# Mutating a minibinder against a DUF6624 protein

The surface this binder covered was mostly helical, with a few strands and loops alongside, and it mixed hydrophobic patches with polar and charged side chains. It belongs to a DUF6624 domain-containing protein from an uncultured Alistipes species. Every structure and effect below was computed, and none was measured.

Target sequence: MKDLFCTLSLFLGLLALPLPGRAQNPDSLLREAAARDQQVRMQLLEMNRRVNDGEYSAALVDLLVAAGAEMERIDRENMRLVASLLRDGLPEGLAAESYDAVWLIIDHASLKEQKKFLPLLREAAGRGVISAYKLATLEDRVAMYEERPQRCGTQSYQTNVGGETVIYIWPVAHPEQLDSLREAIGTCPMAEYVRLLEETSGAQVVYDPALTVDSLKRIVGRKALF

The 81-residue starting binder, the first working design: GLFMDFENLIKIMQKKVKSEKDQEKVEKIFYAFLDGDDDDFDDDDDEFENPDDQEELKQLIRVYRGFNSNIPSSFIDAMLE

Here is the predicted structure of the unmutated complex.
């Protein structure tokens, strides 16, 4: 059976929602937050498909802007929830999916927030409540936003070179160790990832072991990438 | 593809912008924002005649940055499983 479509807006029954003055358990709150995070991103992905298929309409601009604003609102609300739950350190006893939701929300937060909570996500990985892969993707994202080389090759940078869309694997700190590090976090070799990303994106994907952040800036003609 | 194509975003924004003079500036401003110059949008030579269209362009660029920065980590992971 295809996915049962269940919108968050249909979940507003009086008995199903917290009322003023009632605490709601963290697992339920995190499940709802992750669902909202993913649903708005699925809407943006569909709008992106329409753009890439050549739908050049003024109305699509309005839809994109509205969905983007909604995503930012949801991400801020979700990060406030996570910050509250992590105030006194990493809680014990959450459902496994709840720790994944904490990671997801931080992964979509500001660089400052990602850096603030990264030590708690390292603790979560050490407890085994999030995967080493999830931790690695966040560490790589922080490195990329700080314009430093990444460790595990999980991040990429899309740009335009000579009128064509090109996706660069973000510079890697230790190319000689890359596939061993990727195996250790449970993902495929870089060459296989590049092939898959090319197939799914329809764009040229470049992994250059010699690429540096400075050389990428020169290729794209920018002083700051973020 | 999985990534938002900024050249297509330029084209749809050009169809939205009310002033022909402003339409000619869309591409330049979009590339300036991609260069990390979003706090300096207020250069007089780059200002739109229509401030509502200018604000909408800023918001469209934010969508582009936010969308593409999230795709590699969450969406690709799901496809690899």
């Amino acid at each position: 059976m295809k996915d049962l479509f269940c919108t968050l807006s249909l979940f507003l029954g009086l008995l199903a929602l917290p009322l003023p003055g009632r605490a709601q358990n963290p697992d339920s709150l995190l499940r709802e937050a992750a669902a909202r995070d993913q649903q708005v991103r699925m809407q943006l992905l569909e709008m992106n498909r329409r753009v890439n298929d050549g739908e050049y309409s003024a109305a699509l601009v309005d839809l994109l802007v509205a969905a983007g604003a909604e995503m930012e609102r949801i991400d801020r609300e979700n990060m406030r929830l996570v910050a509250s739950l992590l105030r006194d350190g990493l809680p014990e006893g959450l459902a496994a999916e709840s720790y994944d939701a904490v990671w997801l929300i931080i992964d979509h937060a500001s660089l400052k927030e990602q850096k603030k909570f990264l030590p708690l996500l390292r603790e979560a990985a050490g407890r085994g409540v999030i995967s080493a892969y999830k931790l690695a993707t966040l560490e790589d994202r922080v490195a990329m936003y700080e314009e430093r080389p990444q460790r595990c090759g999980t991040q990429s940078y899309q740009t335009n070179v000579g009128g064509e869309t090109v996706i660069y694997i973000w510079p890697v700190a230790h190319p000689e160790q890359l596939d061993s590090l990727r195996e250790a976090i449970g993902t495929c070799p870089m060459a296989e990832y590049v092939r898959l990303l090319e197939e799914t994106s329809g764009a040229q994907v470049v992994y250059d072991p010699a690429l540096t952040v400075d050389s990428l800036k020169r290729i794209v003609g920018r002083k700051a990438l973020f | 593809g999985l990534f938002m194509d900024f050249e297509n975003l330029i084209k749809i924004m050009q169809k939205k912008v009310k002033s022909e003079k402003d339409q000619e500036k869309v591409e330049k401003i979009f590339y300036a924002f991609l260069d990390g110059d979003d706090d300096d949008f207020d250069d007089d030579d780059d200002e739109f005649e229509n401030p509502d269209d200018q604000e909408e362009l800023k918001q469209l660029i934010r969508v582009y940055r936010g969308f593409n920065s999230n795709i590699p980590s969450s969406f690709i992971d799901a496809m690899l499983e």

## Candidate 1: F3Q/N8V

Binder F3, in the N-terminal loop, lay against target Q158, I167, L197 and S201, while N8 in helix 1 hydrogen-bonded to target V51 and Y56. The pair was predicted to make binding far worse and was dropped. No reliable pose emerged, so the new contacts are unknown. Losing the ring's hydrophobic surface, the asparagine's hydrogen bonds, or both could be responsible.

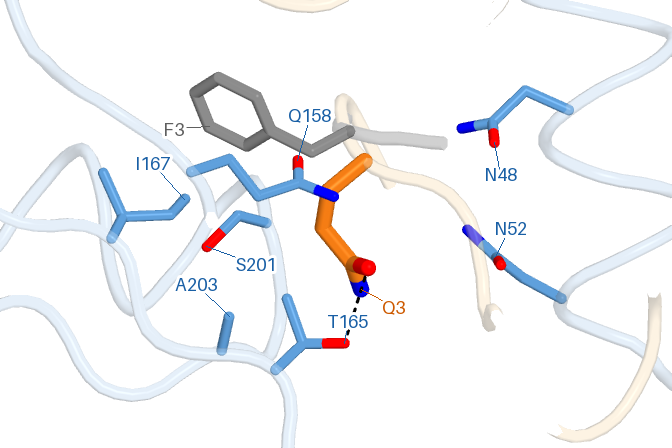
F3Q near target N48, N52, Q158 and I167, with the old side chain gray, the new one orange and target residues blue. Here and below, any dashes link polar atoms that lie close in one sampled model; only those that persist from model to model count as bonds in the text.

## Candidate 2: G1S/L2I/M4F

In the same loop, binder G1 and M4 made backbone hydrogen bonds to target N48, and L2 rested on target T200. Predicted binding strength rose, and this became the working design.

S1 added hydrogen bonds to target N52 and the S201 backbone. I2 touched target L45 and paired its backbone with T200, while F4 reached L64. The loop probably fitted more snugly, though no single mutation can be credited.

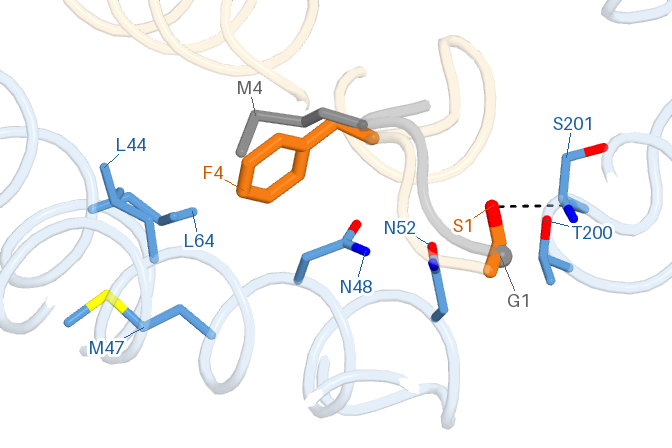
M4F and G1S with target L44, N48, N52, L64 and S201.

## Candidate 3: K11R/N68R

Binder K11 leaned on target Y56, and N68 in helix 4 hydrogen-bonded to target Q158. The variant was a weaker binder in the prediction and was set aside.

R11 gained a hydrogen bond to Y56, and R68 lay along target Y157 and Q158. However, the pose shifted, and binder S1 and F4 lost their backbone bonds to target N48. Accommodating the larger arginines may have unseated the loop.

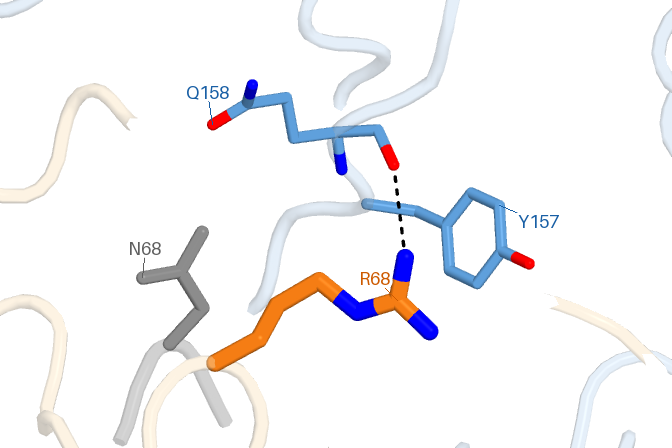
N68R beside target Y157 and Q158.

## Candidate 4: I2T/K16R

Binder I2 contacted target L45 and T200, while K16 sat against target A58 and V61 and formed a salt bridge with D62. These mutations made modelled binding far worse and were discarded.

The binder moved, leaving T2 only grazing the target. R16 kept the hydrophobic contacts but lost the salt bridge despite its positive charge. Either the smaller, polar threonine or arginine's different geometry could have been costly.

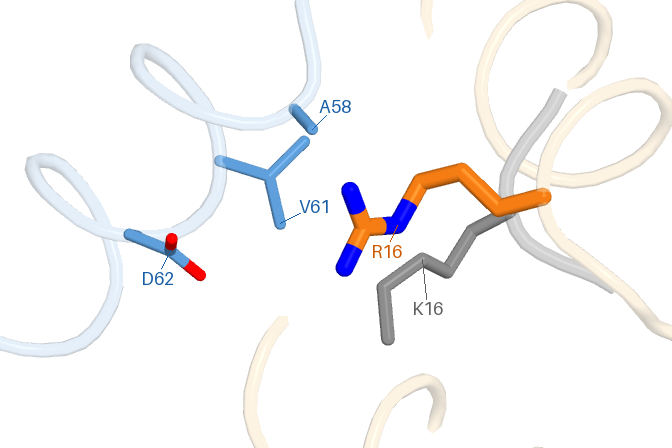
K16R with target A58, V61 and D62, the old binder overlaid on the new pose.

## Candidate 5: L34D/S73E/A78R

Binder L34, in helix 2, made a backbone hydrogen bond to target R222. S73 brushed target T137, and A78 had no consistent partner. Predicted binding strength fell far below the working design's, so none was kept.

D34 lost the R222 bond, E73 met target Q38 and W103, and R78 stayed free. Aspartate favors helices less than leucine does and may have disturbed helix 2, but its effect was not isolated.

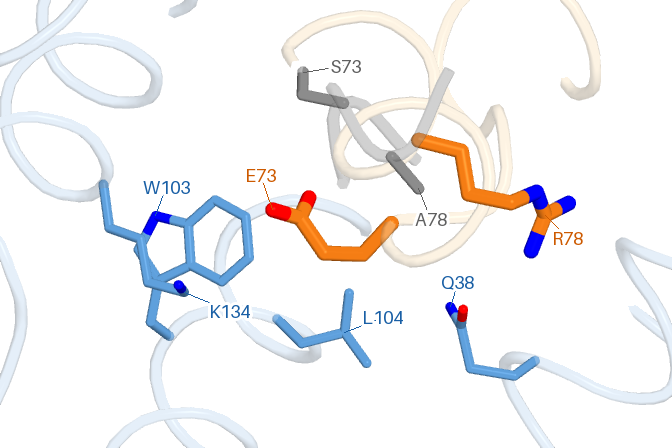
S73E and A78R with target Q38, W103, L104 and K134, the old binder overlaid on the new pose.

## Candidate 6: D35K/S73N/F75V

Binder D35 formed a salt bridge with target R222, whereas S73 and F75 had little or no contact. This variant was predicted to be a weaker binder and was dropped.

K35 touched R222 and bonded to it through the backbone, but the salt bridge was gone. N73 skimmed target R141 and Q155, and V75 found no partner. The charge reversal may have mattered, as may valine's poor fit to a helix.

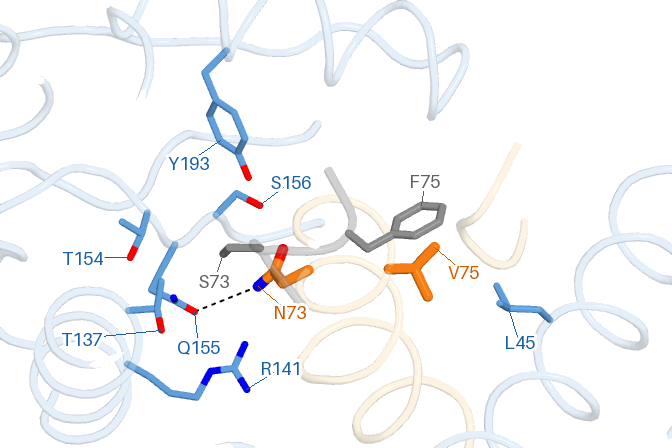
S73N and F75V with target L45, T137, R141, Q155 and Y193.

## Candidate 7: I12L/G66A

Binder I12 nestled against target Y56, L60 and V61, and G66 just reached target M71. The mutations made essentially no difference to predicted binding, and the working design stayed. L12 retained those partners and added target S57, while A66 remained marginal. The patch apparently accepted either hydrophobic isomer.

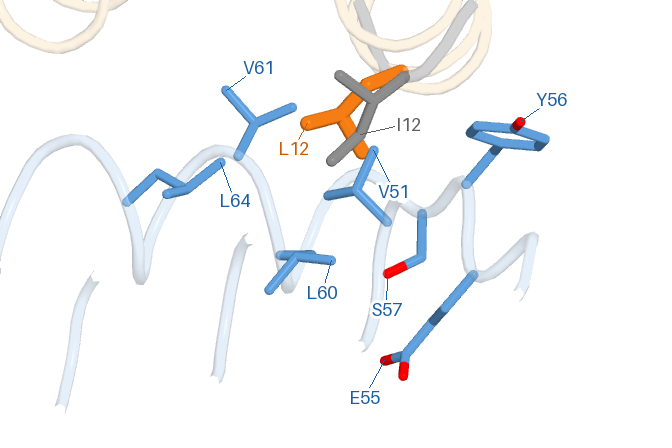
I12L among target Y56, S57, L60 and V61.

## Candidate 8: E56D/N70T

Binder E56 touched target V61, close to the like-charged D62, and N70 rested against target H108. Computed binding strength was higher, making this the working design.

T70 kept H108 and gained a hydrogen bond to target R41, plausibly through its hydroxyl. D56 now contacted target V65 but remained near D62, so relief of repulsion is not an evident explanation. Binder F4 also picked up target L44. Either mutation could have driven the gain.

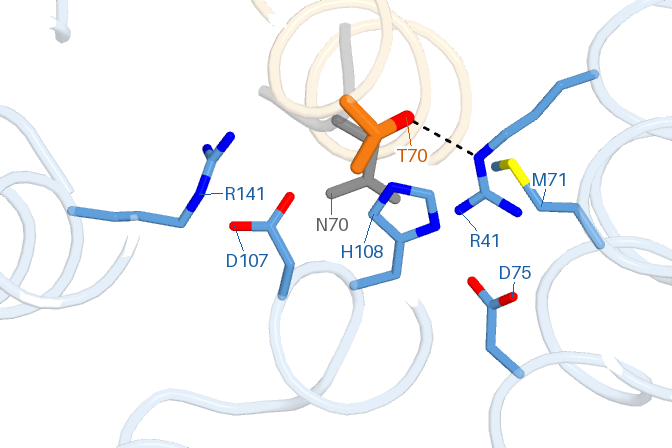
N70T near target R41, D107, H108 and R141.

## Candidate 9: Q59M/F67M

In helix 4, binder Q59 lay against target V65 and G68, and F67 against target R41, L44 and L45. The variant was predicted to be a stronger binder and was carried forward.

M59 extended its contacts to target A69 and E72, while M67 preserved the phenylalanine's partners. A flexible, nonpolar side chain probably suited the shallow surface around G68 and A69, although the methionines were only tested together.

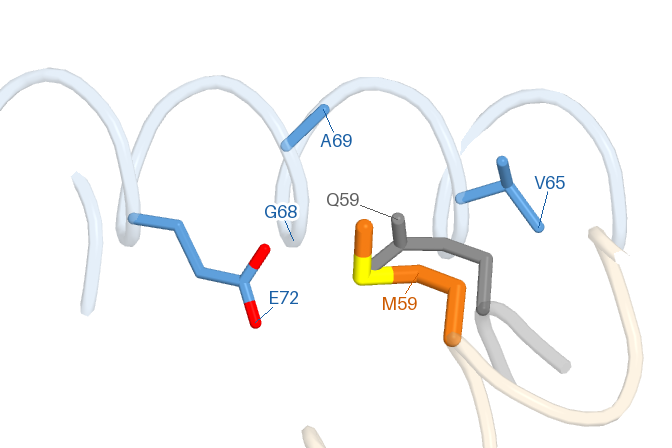
Q59M along target V65, G68, A69 and E72.

## Candidate 10: F6L/P72S

Binder F6 covered target T159 and N160, and P72 touched target L197. The pair left predicted binding about the same and was not adopted. L6 kept only N160, and S72 made glancing contacts. The lost packing may have been minor, or offset by a new hydrogen bond from binder S69 to target R141.

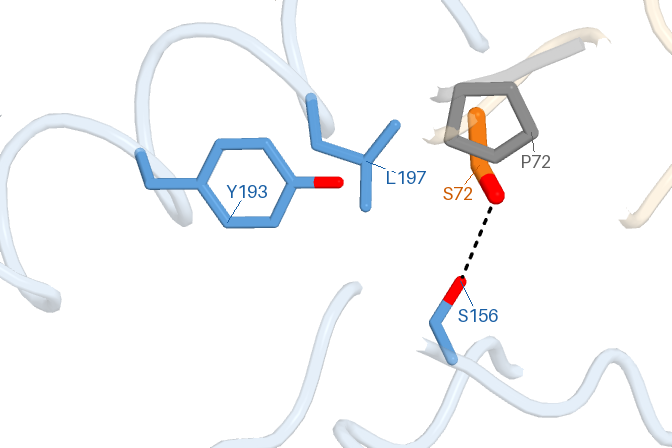
P72S near target S156, Y193 and L197.

## Candidate 11: S73E/A78R

Binder S73 lightly touched target T137, R141, T154 and Q155, while A78 still had no partner. Modelled binding strength was level with the working design, which was retained.

E73 formed a salt bridge with target R182 and hydrogen bonds to Y133 and T187, and R78 remained free. Lost contacts elsewhere, including binder F6 with target N160, may have cancelled any benefit. The result points toward L34D as the problem in candidate 5, though the background had changed.

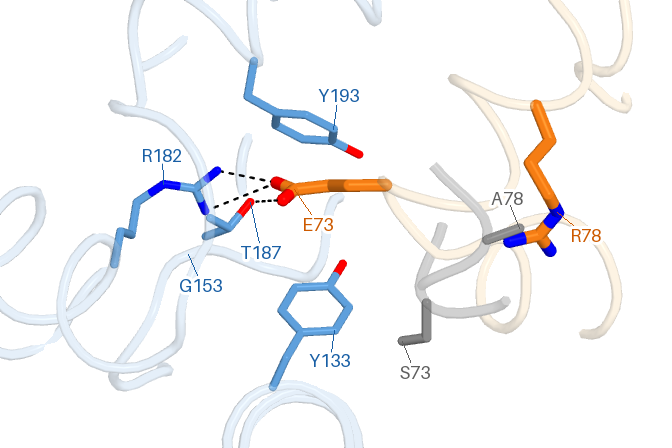
S73E and A78R with target Y133, R182, T187 and Y193, the old binder overlaid on the new pose.

## Candidate 12: D35K/S69D

Binder D35 now touched target R222 without a salt bridge, and S69 hydrogen-bonded to target R141 and Y145. The variant was no different in predicted binding and was not kept.

K35 still touched R222, and D69 preserved the hydrogen bonds while leaning on Y145. Little changed at the interface, which probably explains the tie. Reversing the charge at binder position 35 seemed tolerable in this background.

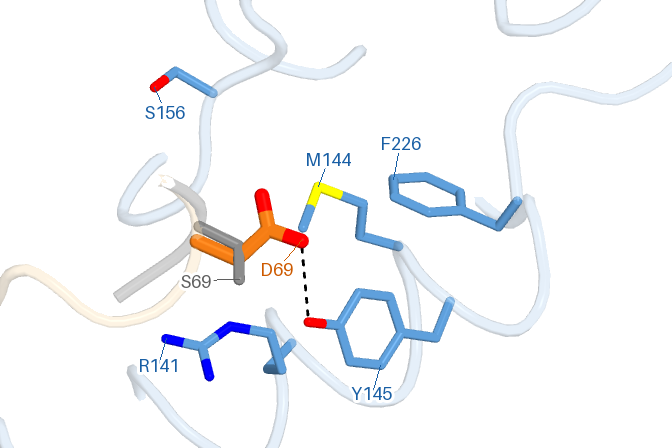
S69D beside target R141 and Y145.

## Candidate 13: S1L/D77W

Binder S1 hydrogen-bonded to target N52 and the S201 backbone, and D77 to target Y133. The mutations made predicted binding worse and were discarded.

L1 kept its backbone bond to N52 but merely rested on S201, and W77 made no lasting contact. Both sites probably preferred small polar groups to hydrophobic bulk, though their contributions cannot be separated.

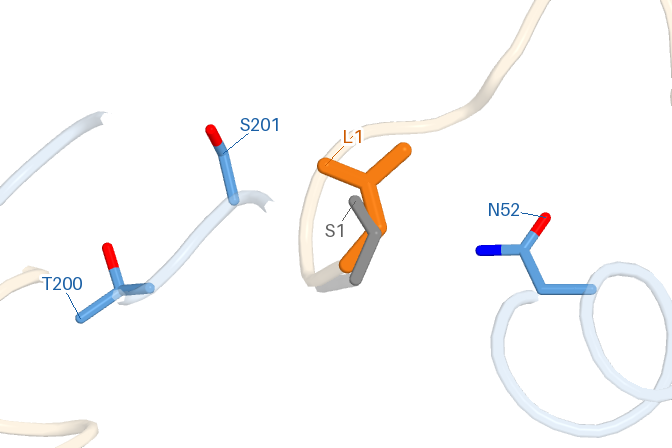
S1L with target N52, T200 and S201.

## Candidate 14: I2Y/F4Q

Binder I2 made a backbone bond to target N48, while F4 sat against target L44 and N48 and bonded to Q158 through its backbone. Predicted binding strength was far lower, so the working design stood.

Y2 lost contact, Q4 scarcely reached N48, and the neighbouring binder F3 lost its bonds to target N48 and N52. Nonpolar side chains at these positions likely helped hold the loop's backbone in place.

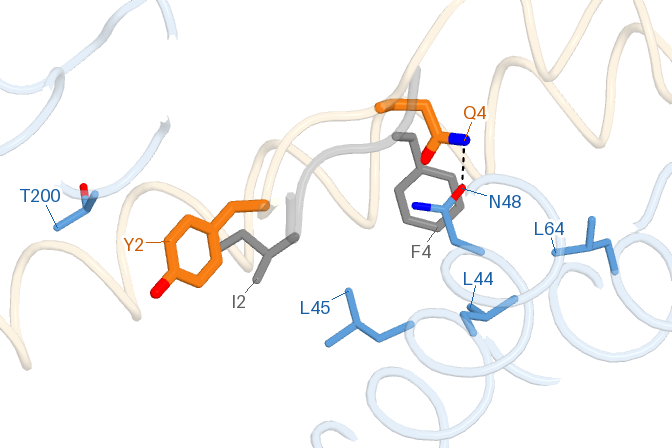
F4Q and I2Y with target L44, L45, N48, L64 and T200.

## Candidate 15: F3L/F75I

Binder F3 contacted target I167, L197 and S201, and F75 now touched target T200. The variant was about as strong a binder in the model and was not adopted.

L3 kept I167 and the backbone bonds to target N48 and N52. I75 lost contact, but binder I2 took up T200. An aromatic ring thus seemed unnecessary at binder position 3, where leucine apparently sufficed.

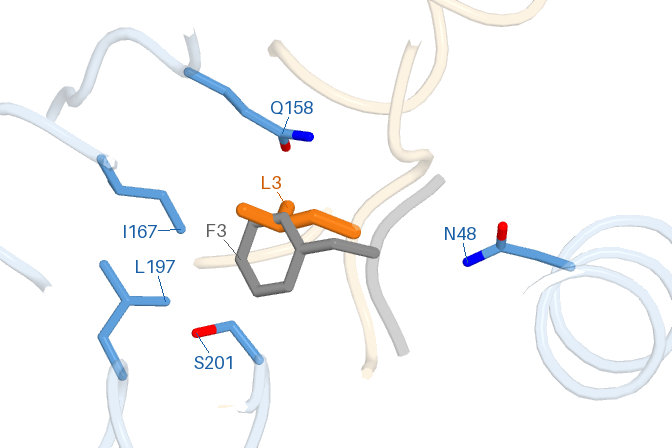
F3L among target N48, Q158, I167, L197 and S201.

## What this target wants

The best design was candidate 9, carrying G1S/L2I/M4F/E56D/Q59M/F67M/N70T. It had a confidently modelled interface and was predicted to bind far better than the start.

Final sequence: SIFFDFENLIKIMQKKVKSEKDQEKVEKIFYAFLDGDDDDFDDDDDEFENPDDQEDLKMLIRVYRGMNSTIPSSFIDAMLE

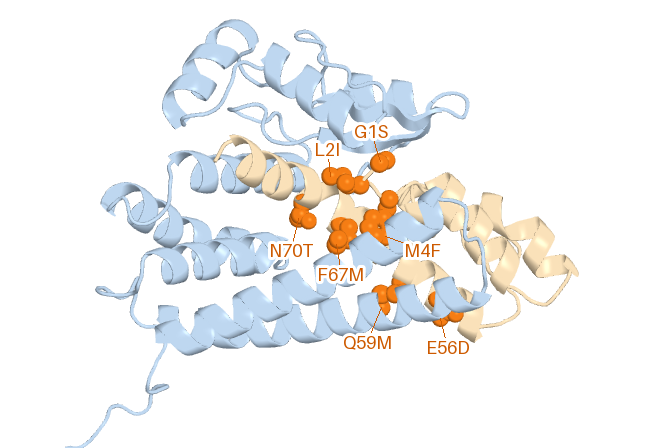
The final complex, with the target pale blue, the binder pale orange and side chains that differ from the start as orange spheres.

The predictions favor an N-terminal loop whose backbone bonds to target N48, N52 and Q158. It did best with serine at binder position 1, isoleucine at 2, phenylalanine or leucine at 3, and phenylalanine at 4.

In helix 1, they favor keeping binder N8 near target Y56, isoleucine or leucine at 12, and K16 opposite target D62. In helix 4, the preferred combination was methionine at 59 and 67, aspartate at 56 and threonine at 70, with N68 and D77 retained to bond to target Q158 and Y133.

The predictions argue against polar replacements at binder positions 2 to 4, bulky ones at 1, 68 and 77, and aspartate at 34. Because mutations always came in groups, each of these single-position preferences remains an inference.